Interviewer: The target is a minor tail protein from an unclassified Caudoviricetes phage, possibly just one domain of it: MNYTQDSTDQYMRDILVEELTPDAADNALTALSTLTSLYPGVFPSNRTFVRPHHDPTASGPSGVRFVVYGDEGVLRSIYLPGTDLRNVAHAIEAVSLWASVWILDSAA

The starting antibody Fv is: VH: EVQLVESGGGLVQPGGSLRLSCAASGFSIEDYDMHWVRQAPGKGLEWVAYIPTFAGLTDYADSVKGRFTISADTSKNTAYLQMNSLRAEDTAVYYCAREFYSTDGDDNDGLGYWGQGTLVTVSS VL: DIQMTQSPSSLSASVGDRVTITCRASQDISSYLAWYQQKPGKAPKLLIYSASSLLSGVPSRFSGSGSGTDFTLTISSLQPEDFATYYCQQNYKTRLTFGQGTKVEIK

Structure prediction before any mutation:
Amino acid sequence: MNYTQDSTDQYMRDILVEELTPDAADNALTALSTLTSLYPGVFPSNRTFVRPHHDPTASGPSGVRFVVYGDEGVLRSIYLPGTDLRNVAHAIEAVSLWASVWILDSAA
Amino acid sequence: EVQLVESGGGLVQPGGSLRLSCAASGFSIEDYDMHWVRQAPGKGLEWVAYIPTFAGLTDYADSVKGRFTISADTSKNTAYLQMNSLRAEDTAVYYCAREFYSTDGDDNDGLGYWGQGTLVTVSS
Amino acid sequence: DIQMTQSPSSLSASVGDRVTITCRASQDISSYLAWYQQKPGKAPKLLIYSASSLLSGVPSRFSGSGSGTDFTLTISSLQPEDFATYYCQQNYKTRLTFGQGTKVEIK
Repeated sequence: MNYTQDSTDQYMRDILVEELTPDAADNALTALSTLTSLYPGVFPSNRTFVRPHHDPTASGPSGVRFVVYGDEGVLRSIYLPGTDLRNVAHAIEAVSLWASVWILDSAA
Repeated sequence: EVQLVESGGGLVQPGGSLRLSCAASGFSIEDYDMHWVRQAPGKGLEWVAYIPTFAGLTDYADSVKGRFTISADTSKNTAYLQMNSLRAEDTAVYYCAREFYSTDGDDNDGLGYWGQGTLVTVSS
Repeated sequence: DIQMTQSPSSLSASVGDRVTITCRASQDISSYLAWYQQKPGKAPKLLIYSASSLLSGVPSRFSGSGSGTDFTLTISSLQPEDFATYYCQQNYKTRLTFGQGTKVEIK
């Protein structure tokens, strides 16, 4: 049986490792957990996901896109470049910075 | 290179069914929201349905809700539109489309990639 | 659903003319507006996203402006290859809606 409390996280991780290293995928999932914990009104845990995103014009590692399927069908997403996924501290810092800007826009 | 290839269109009688396919290459469909858009002959564009990466949030235009079902098979990198109880007003070219995402701004940026379309004709 | 209303429905213009097409949303959609060009027998082609951002490879004579409810597509000097139908489309919500289209014909 492969059911865990984190079965959605495992599915996201399976998708992420198709384009990212395991460490980058884990850092992205940690950043997702941080978003949903710090800003649950903007990033509801049951409607916020992370998926890989590669810019074919970029010469760096693949990035990710955090996607929110919000109320009333409003779709929002945030791009986090692959250079911010090199370690968990950088990923958390980058997520917190992006979320701060996005939260201010949403609160208006 | 991103490519989308629709297939499965044709002539069908009212009340009939068809299944359209959208074979994707150059990207993984599990990473993007996929859409179906149709265009009746001589008419404008009408959005039909979308399937998000994480299922359970699919949505449909009111004109097709209850009759059409969008789905995806990630192992075949293909999206589908199952069309049941077809009517004359469903006659159209059906396009599949994928979102364009820029990395320099807000991210719901429109439909950047389109297939060539497949014609569905519903006629007695 | 968010209604998108384009004006005019059609227009005739000469090569070199400045062409302006407008699009109005039934509610504030911020800048979540795209413009498409469609030539007969072809799929639509994305020109402009986020109301004013030009997709790579689109000629610089195309420009978009506006936010909120009122948006404009401008072709600064119409070329023969710009003969097409143009659509606006809101993507503020996942239930996408298109304007009815504006057919641009060469005089």

Where does it sit?

Designer: Across a set of strands that includes target R51, Y69 and L75, reaching to helical Y11, I15, E18 and E19. Antibody residues are labelled HC or LC and numbered sequentially along each chain; unlabelled residues are the target's. Every structure and binding outcome here is predicted by a model, not measured.

Interviewer: What does HC D31G+Y101V+S102K+T103I do? HC D31 and Y101 hydrogen-bond to R51, HC S102 bonds to R65 through its backbone, and HC T103 rests on D55 and Y79.

Designer: It ranks far worse than the start, our first baseline, with no reliable pose. Losing the tyrosine ring, which also covers H53 and R65, may contribute.

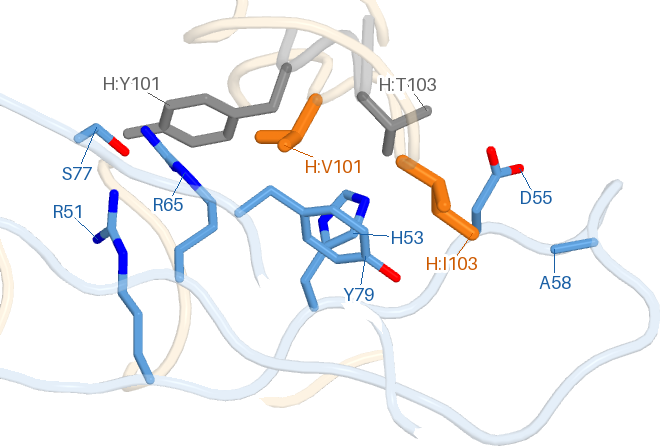
HC Y101V+T103I near R51, H53, D55 and Y79, with old side chains gray, new ones orange and target residues blue. In every panel, a dashed line is a polar contact in that particular model; a bond that most other predictions lack is treated as absent in the text.

Interviewer: And HC E30R+D31N+D106V? HC E30 lies on I15 near E18, HC D31 is close to E19, and HC D106 has no lasting contact.

Designer: Predicted binding is improved, and this becomes the baseline. HC R30 forms a salt bridge with E18, HC N31 keeps the backbone bond to R51, and HC V106 meets I78 and W98. Less charge repulsion and added hydrophobic contact could both help.

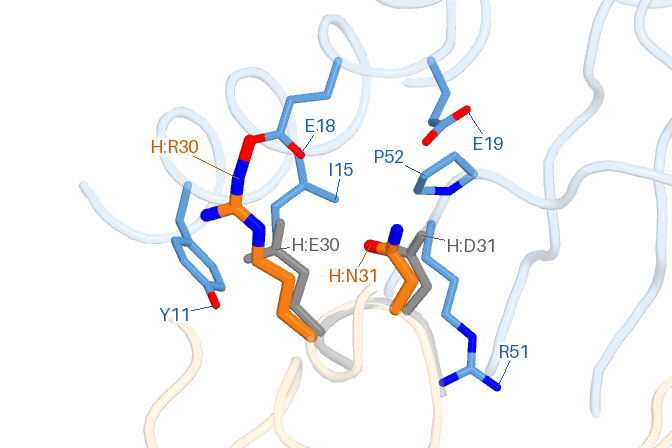
HC E30R+D31N beside I15, E18, E19 and R51.

Interviewer: How about HC P52L+A55D+V106P? HC P52 touches Y69, HC A55 touches F49 and Y69, and HC V106 has those new hydrophobic partners.

Designer: It comes out far behind in the prediction, without a dependable pose. Larger side chains may crowd the aromatic rings, or proline may distort CDR-H3.

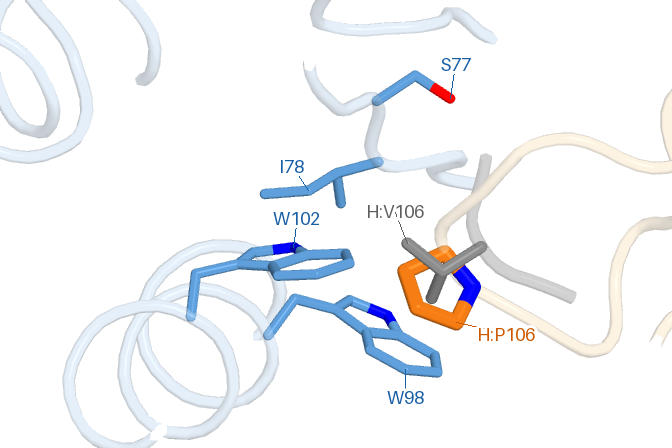
HC V106P with I78 and W98.

Interviewer: Take HC T53I+N108E with LC S53T+N91D. HC T53 grazes Y11, HC N108 lies against L75, and neither LC residue holds a contact.

Designer: That is expected to be a much weaker binder, and its placement is uncertain. A charge beside hydrophobic L75 could be costly, but no mutation is isolated.

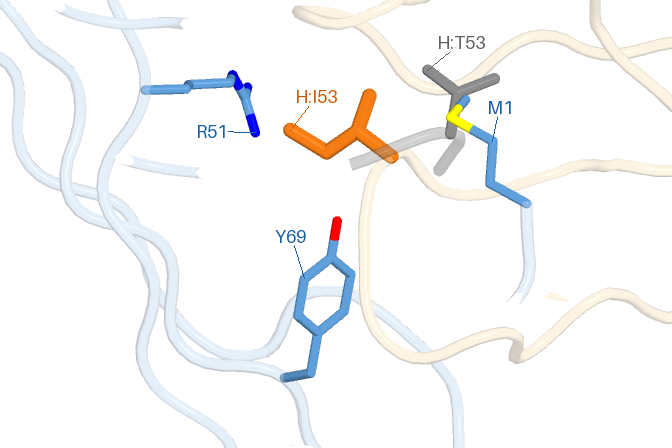
HC T53I near R51 and Y69.

Interviewer: What about HC N31D+D33V+E99N+T103D? HC N31 contacts R51 and P52, HC D33 salt-bridges R51 and hydrogen-bonds to Y69, HC E99 brushes L75, and HC T103 now hydrogen-bonds to D55.

Designer: Predicted binding is sharply reduced, and no clear pose emerges. Valine cannot make aspartate's polar bonds, and the new acids would probably face E19 and D55.

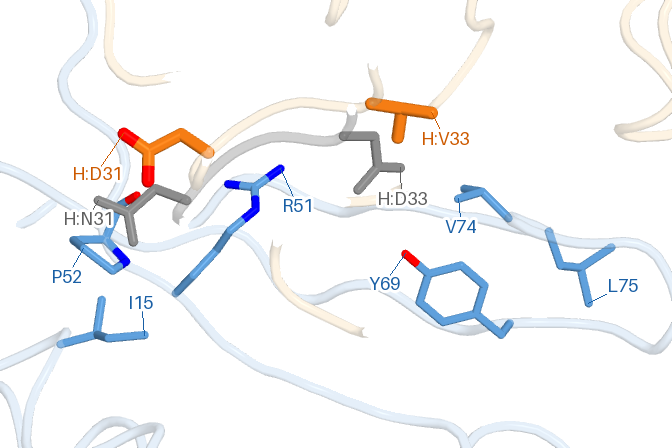
HC N31D+D33V around R51, P52 and Y69.

Interviewer: And HC A55L alone, where alanine sits against F49 and Y69?

Designer: It is predicted to be very harmful, leaving no trustworthy pose. Leucine is also hydrophobic, so size is the likely problem. That fits the earlier design with aspartate here.

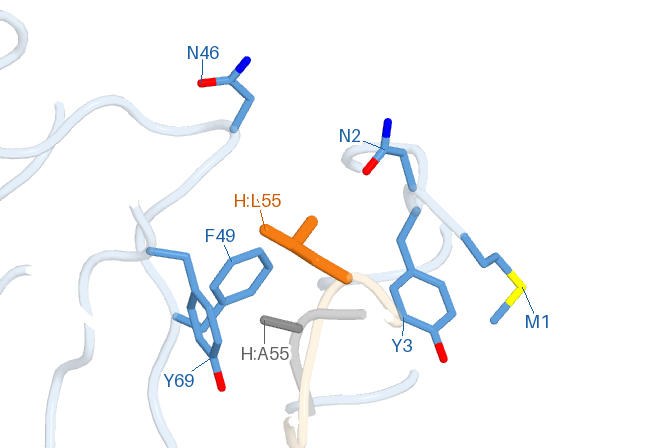
HC A55L beside F49 and Y69.

Interviewer: Consider HC R30E+T103D+V106D. The old residues contact I15 and E18, D55 and Y79, and I78 and W98, respectively.

Designer: It ranks worse. HC E30 sits near E18 again, HC D103 bonds to T57 but lies close to D55, and HC D106 loses its partners. HC D107 also gives up a backbone bond with S77. Repulsion and lost packing plausibly add up.

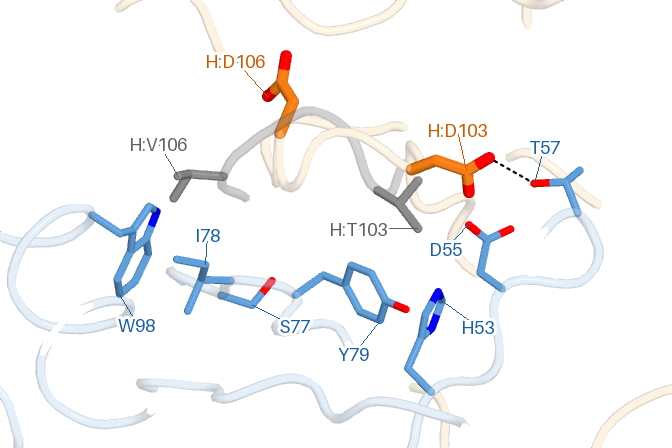
HC T103D+V106D near D55, T57, I78 and W98.

Interviewer: What of HC Y50V+L57E+D107W with LC T94S? HC Y50 skims Y69, HC L57 leans on it, HC D107 contacts R76 and S77, and LC T94 bonds to G73 and touches L75.

Designer: The prediction puts it far behind, with no settled pose. It may strip hydrophobic cover from Y69 while disturbing the neighboring strand.

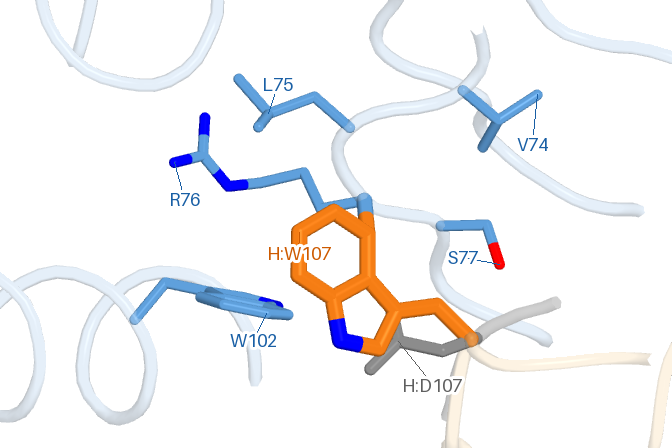
HC D107W near R76 and S77.

Interviewer: And HC R30G+Y101A+T103L+D107E? In order, those residues engage I15 and E18; R51, H53 and R65; D55 and Y79; and R76 and S77.

Designer: A much weaker binder is expected, and the model cannot place it reliably. Again the HC Y101 ring is gone, a reasonable but unproven cause.

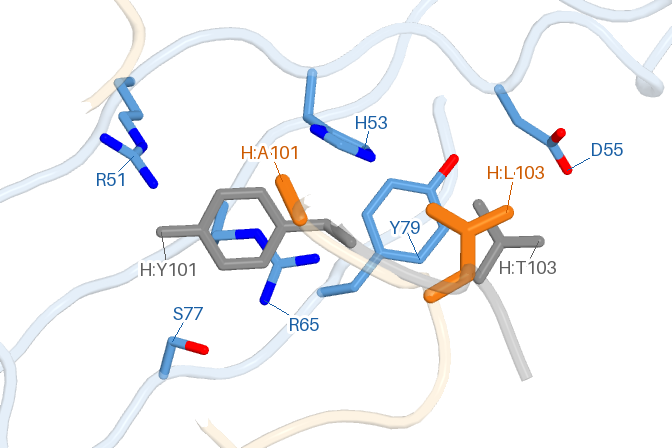
HC Y101A+T103L with R51, H53, D55, R65 and Y79.

Interviewer: How does HC P52R+T103L+V106I fare? It replaces contacts with Y69, with D55 and Y79, and with I78 and W98.

Designer: Far worse in the ranking, with no credible pose. Arginine may be too large for the proline's space, and leucine cannot hydrogen-bond to D55 as threonine does.

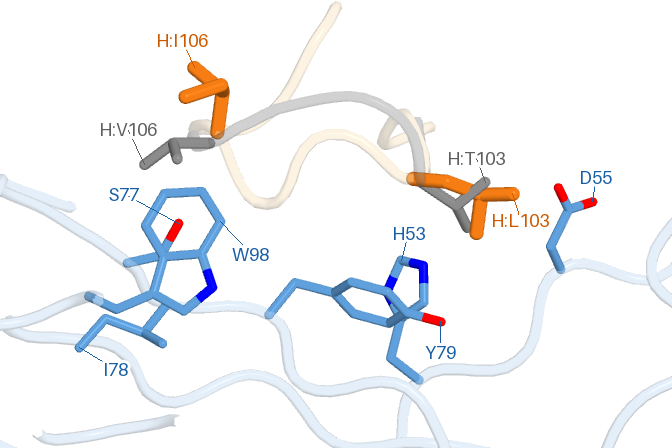
HC T103L+V106I near D55, I78, Y79 and W98.

Interviewer: Then HC Y32P+G105S with LC T94S? HC Y32 only brushes R51, and HC G105 Y79, while LC T94 holds G73 and L75.

Designer: Predicted binding is reduced. HC P32 makes no steady contact, and HC S105 gains a backbone bond to R65. LC S94 bonds to the E72 backbone but leaves G73 and L75, and HC D33 loses its bond to Y69. Threonine's methyl may help seat the light chain, though the proline could matter too.

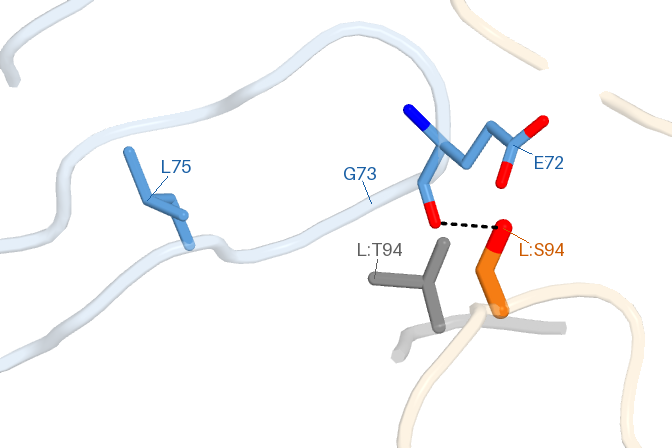
LC T94S with E72, G73 and L75.

Interviewer: What about HC N31D+P52V+T53S+T103D? HC N31 meets R51 and P52, HC P52 meets Y69, HC T53 grazes Y11, and HC T103 holds D55 and Y79.

Designer: It comes out behind in the prediction. HC V52 still reaches Y69, while HC S53 has no steady partner. HC D31 and D103 lie near E19 and D55, so repulsion is a likely cause.

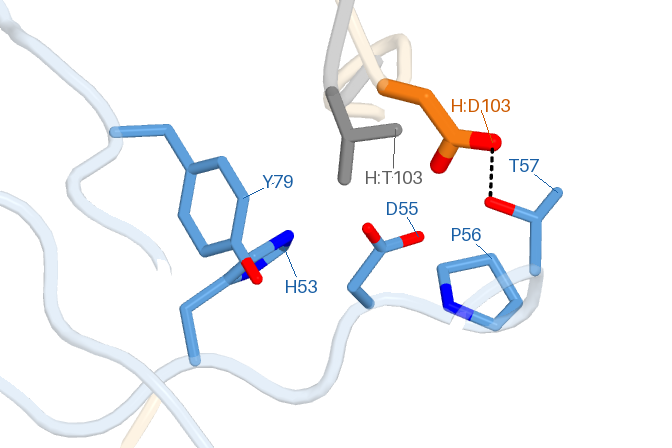
HC T103D near D55 and Y79.

Interviewer: And HC R30T+N31L with LC K93Y? HC R30 contacts I15 and E18, HC N31 contacts R51 and P52, and LC K93 salt-bridges E72 and lies along G73 and V74.

Designer: It is predicted to be harmful. HC T30 hardly reaches the helix, HC L31 touches E19 and P52 but drops the R51 bond, and LC Y93 only rests on E72. The lost polar bonds and thinner packing may explain it.

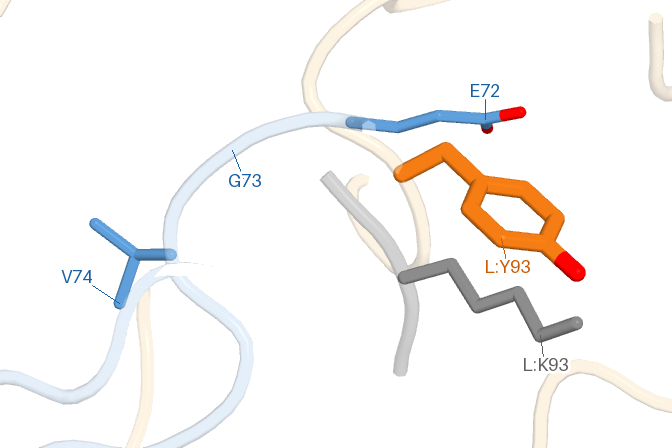
LC K93Y beside E72, G73 and V74.

Interviewer: What happens with HC Y50W+T53L+F54D+F100Y? HC Y50 and T53 lightly touch Y69 and Y11, respectively, HC F54 nestles among Y11, M12, I15 and F49, and HC F100 has no steady contact.

Designer: It ranks better and becomes the baseline. HC W50 packs against Y69, and HC D54 keeps F49 while salt-bridging R51. HC L53 and Y100 have no steady partners. HC Y32 gains a hydrogen bond to H53, though backbone bonds to R51 and R65 and the W98 contact go. The larger ring and new charge pair may outweigh those losses, but neither is isolated.

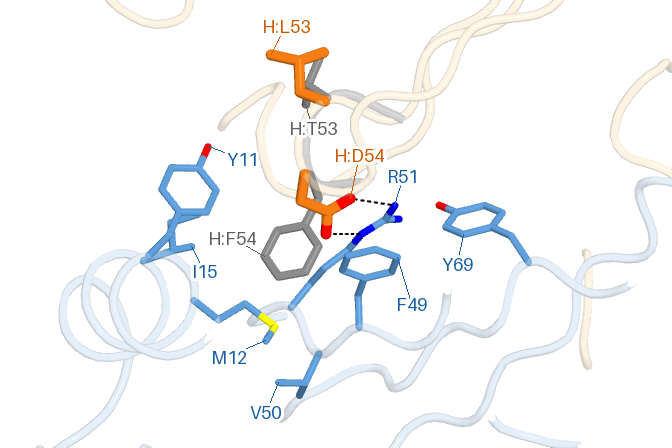
HC T53L+F54D among Y11, I15, F49, R51 and Y69.

Interviewer: And HC R30D alone, replacing the arginine that touches I15 and pairs with E18?

Designer: Predicted binding is essentially unchanged, so the baseline stays. HC D30 keeps I15 and hydrogen-bonds to Y11, while contacts shift around L75, R76 and S77. The E18 salt bridge therefore looks dispensable here, which cautions against crediting arginine for the earlier gain.

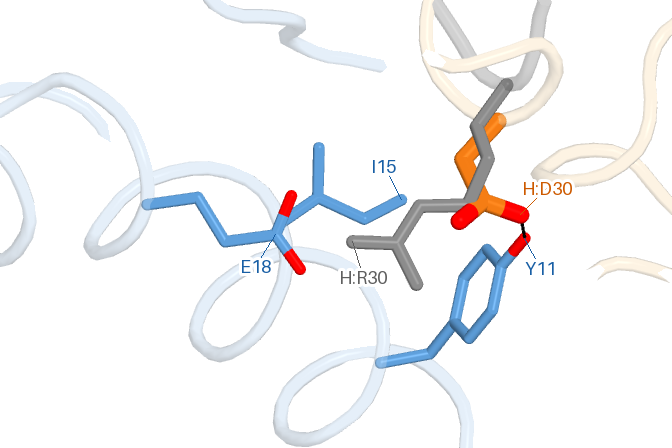
HC R30D with Y11, I15 and E18.

Interviewer: What about HC G56N, where glycine has no steady target contact?

Designer: It is predicted to be helpful and is carried forward. Asparagine makes no steady contact either. HC R30 and N31 gain contacts with R51, and HC D33 packs against Y69, but HC D33 and D54 lose their R51 salt bridges and HC A55 leaves F49. The contacts don't explain the gain; a change in loop shape is one possibility.

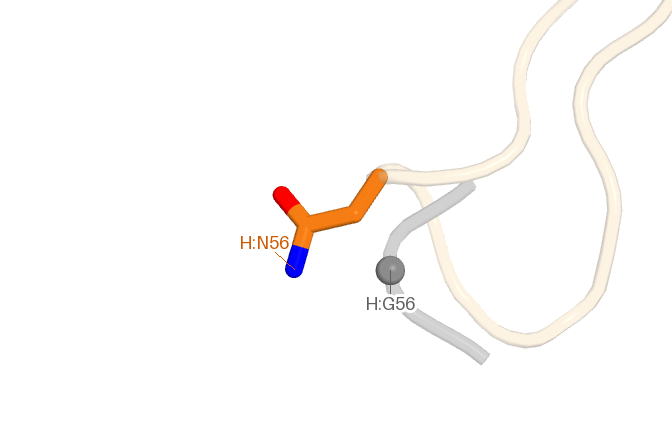
HC G56N, with no target residue near enough to draw.

Interviewer: Which design is best overall?

Designer: That one, which carries HC E30R+D31N+Y50W+T53L+F54D+G56N+F100Y+D106V and the original LC. It is expected to be a much stronger binder than the start, and its interface is confidently modelled.

Its sequence is: VH: EVQLVESGGGLVQPGGSLRLSCAASGFSIRNYDMHWVRQAPGKGLEWVAWIPLDANLTDYADSVKGRFTISADTSKNTAYLQMNSLRAEDTAVYYCAREYYSTDGVDNDGLGYWGQGTLVTVSS VL: DIQMTQSPSSLSASVGDRVTITCRASQDISSYLAWYQQKPGKAPKLLIYSASSLLSGVPSRFSGSGSGTDFTLTISSLQPEDFATYYCQQNYKTRLTFGQGTKVEIK

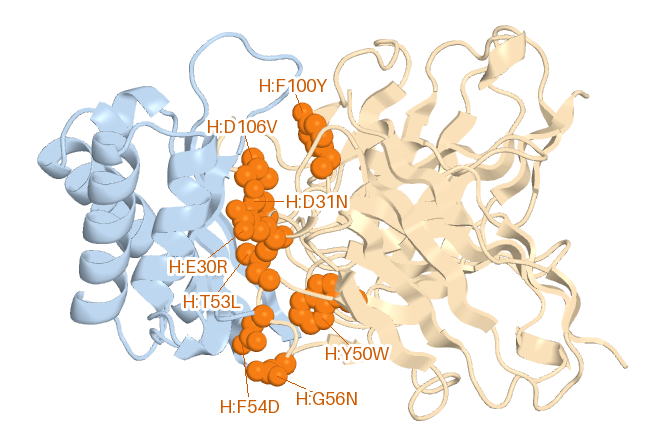
The whole final complex, with the target pale blue, the binder pale orange and side chains that differ from the start as orange spheres.

Interviewer: So what does this target want from a binder?

Designer: The predictions favor hydrophobic cover for Y69, supplied in the best design by HC W50, P52, L53 and L57, with a hydrogen bond from HC D33. They favor tyrosines at HC 32 and 101 against H53, the latter also covering R65, and neutral, polar residues at HC 31 and 103. R51 stays in contact, but salt bridges to it appear optional, and HC 30 accepts arginine or aspartate. Along the stretch from E72 to R76, the best design keeps LC K93 and HC D107 as charge partners, LC Y92 on V74, and LC T94 and HC N108 on L75.

The clearest thing to avoid is bulk at HC 55. With less certainty, because those mutations come in groups, the predictions also disfavor acids at HC 31 and 103 facing E19 and D55, large residues at HC 52, and shrinking HC Y101 or LC T94.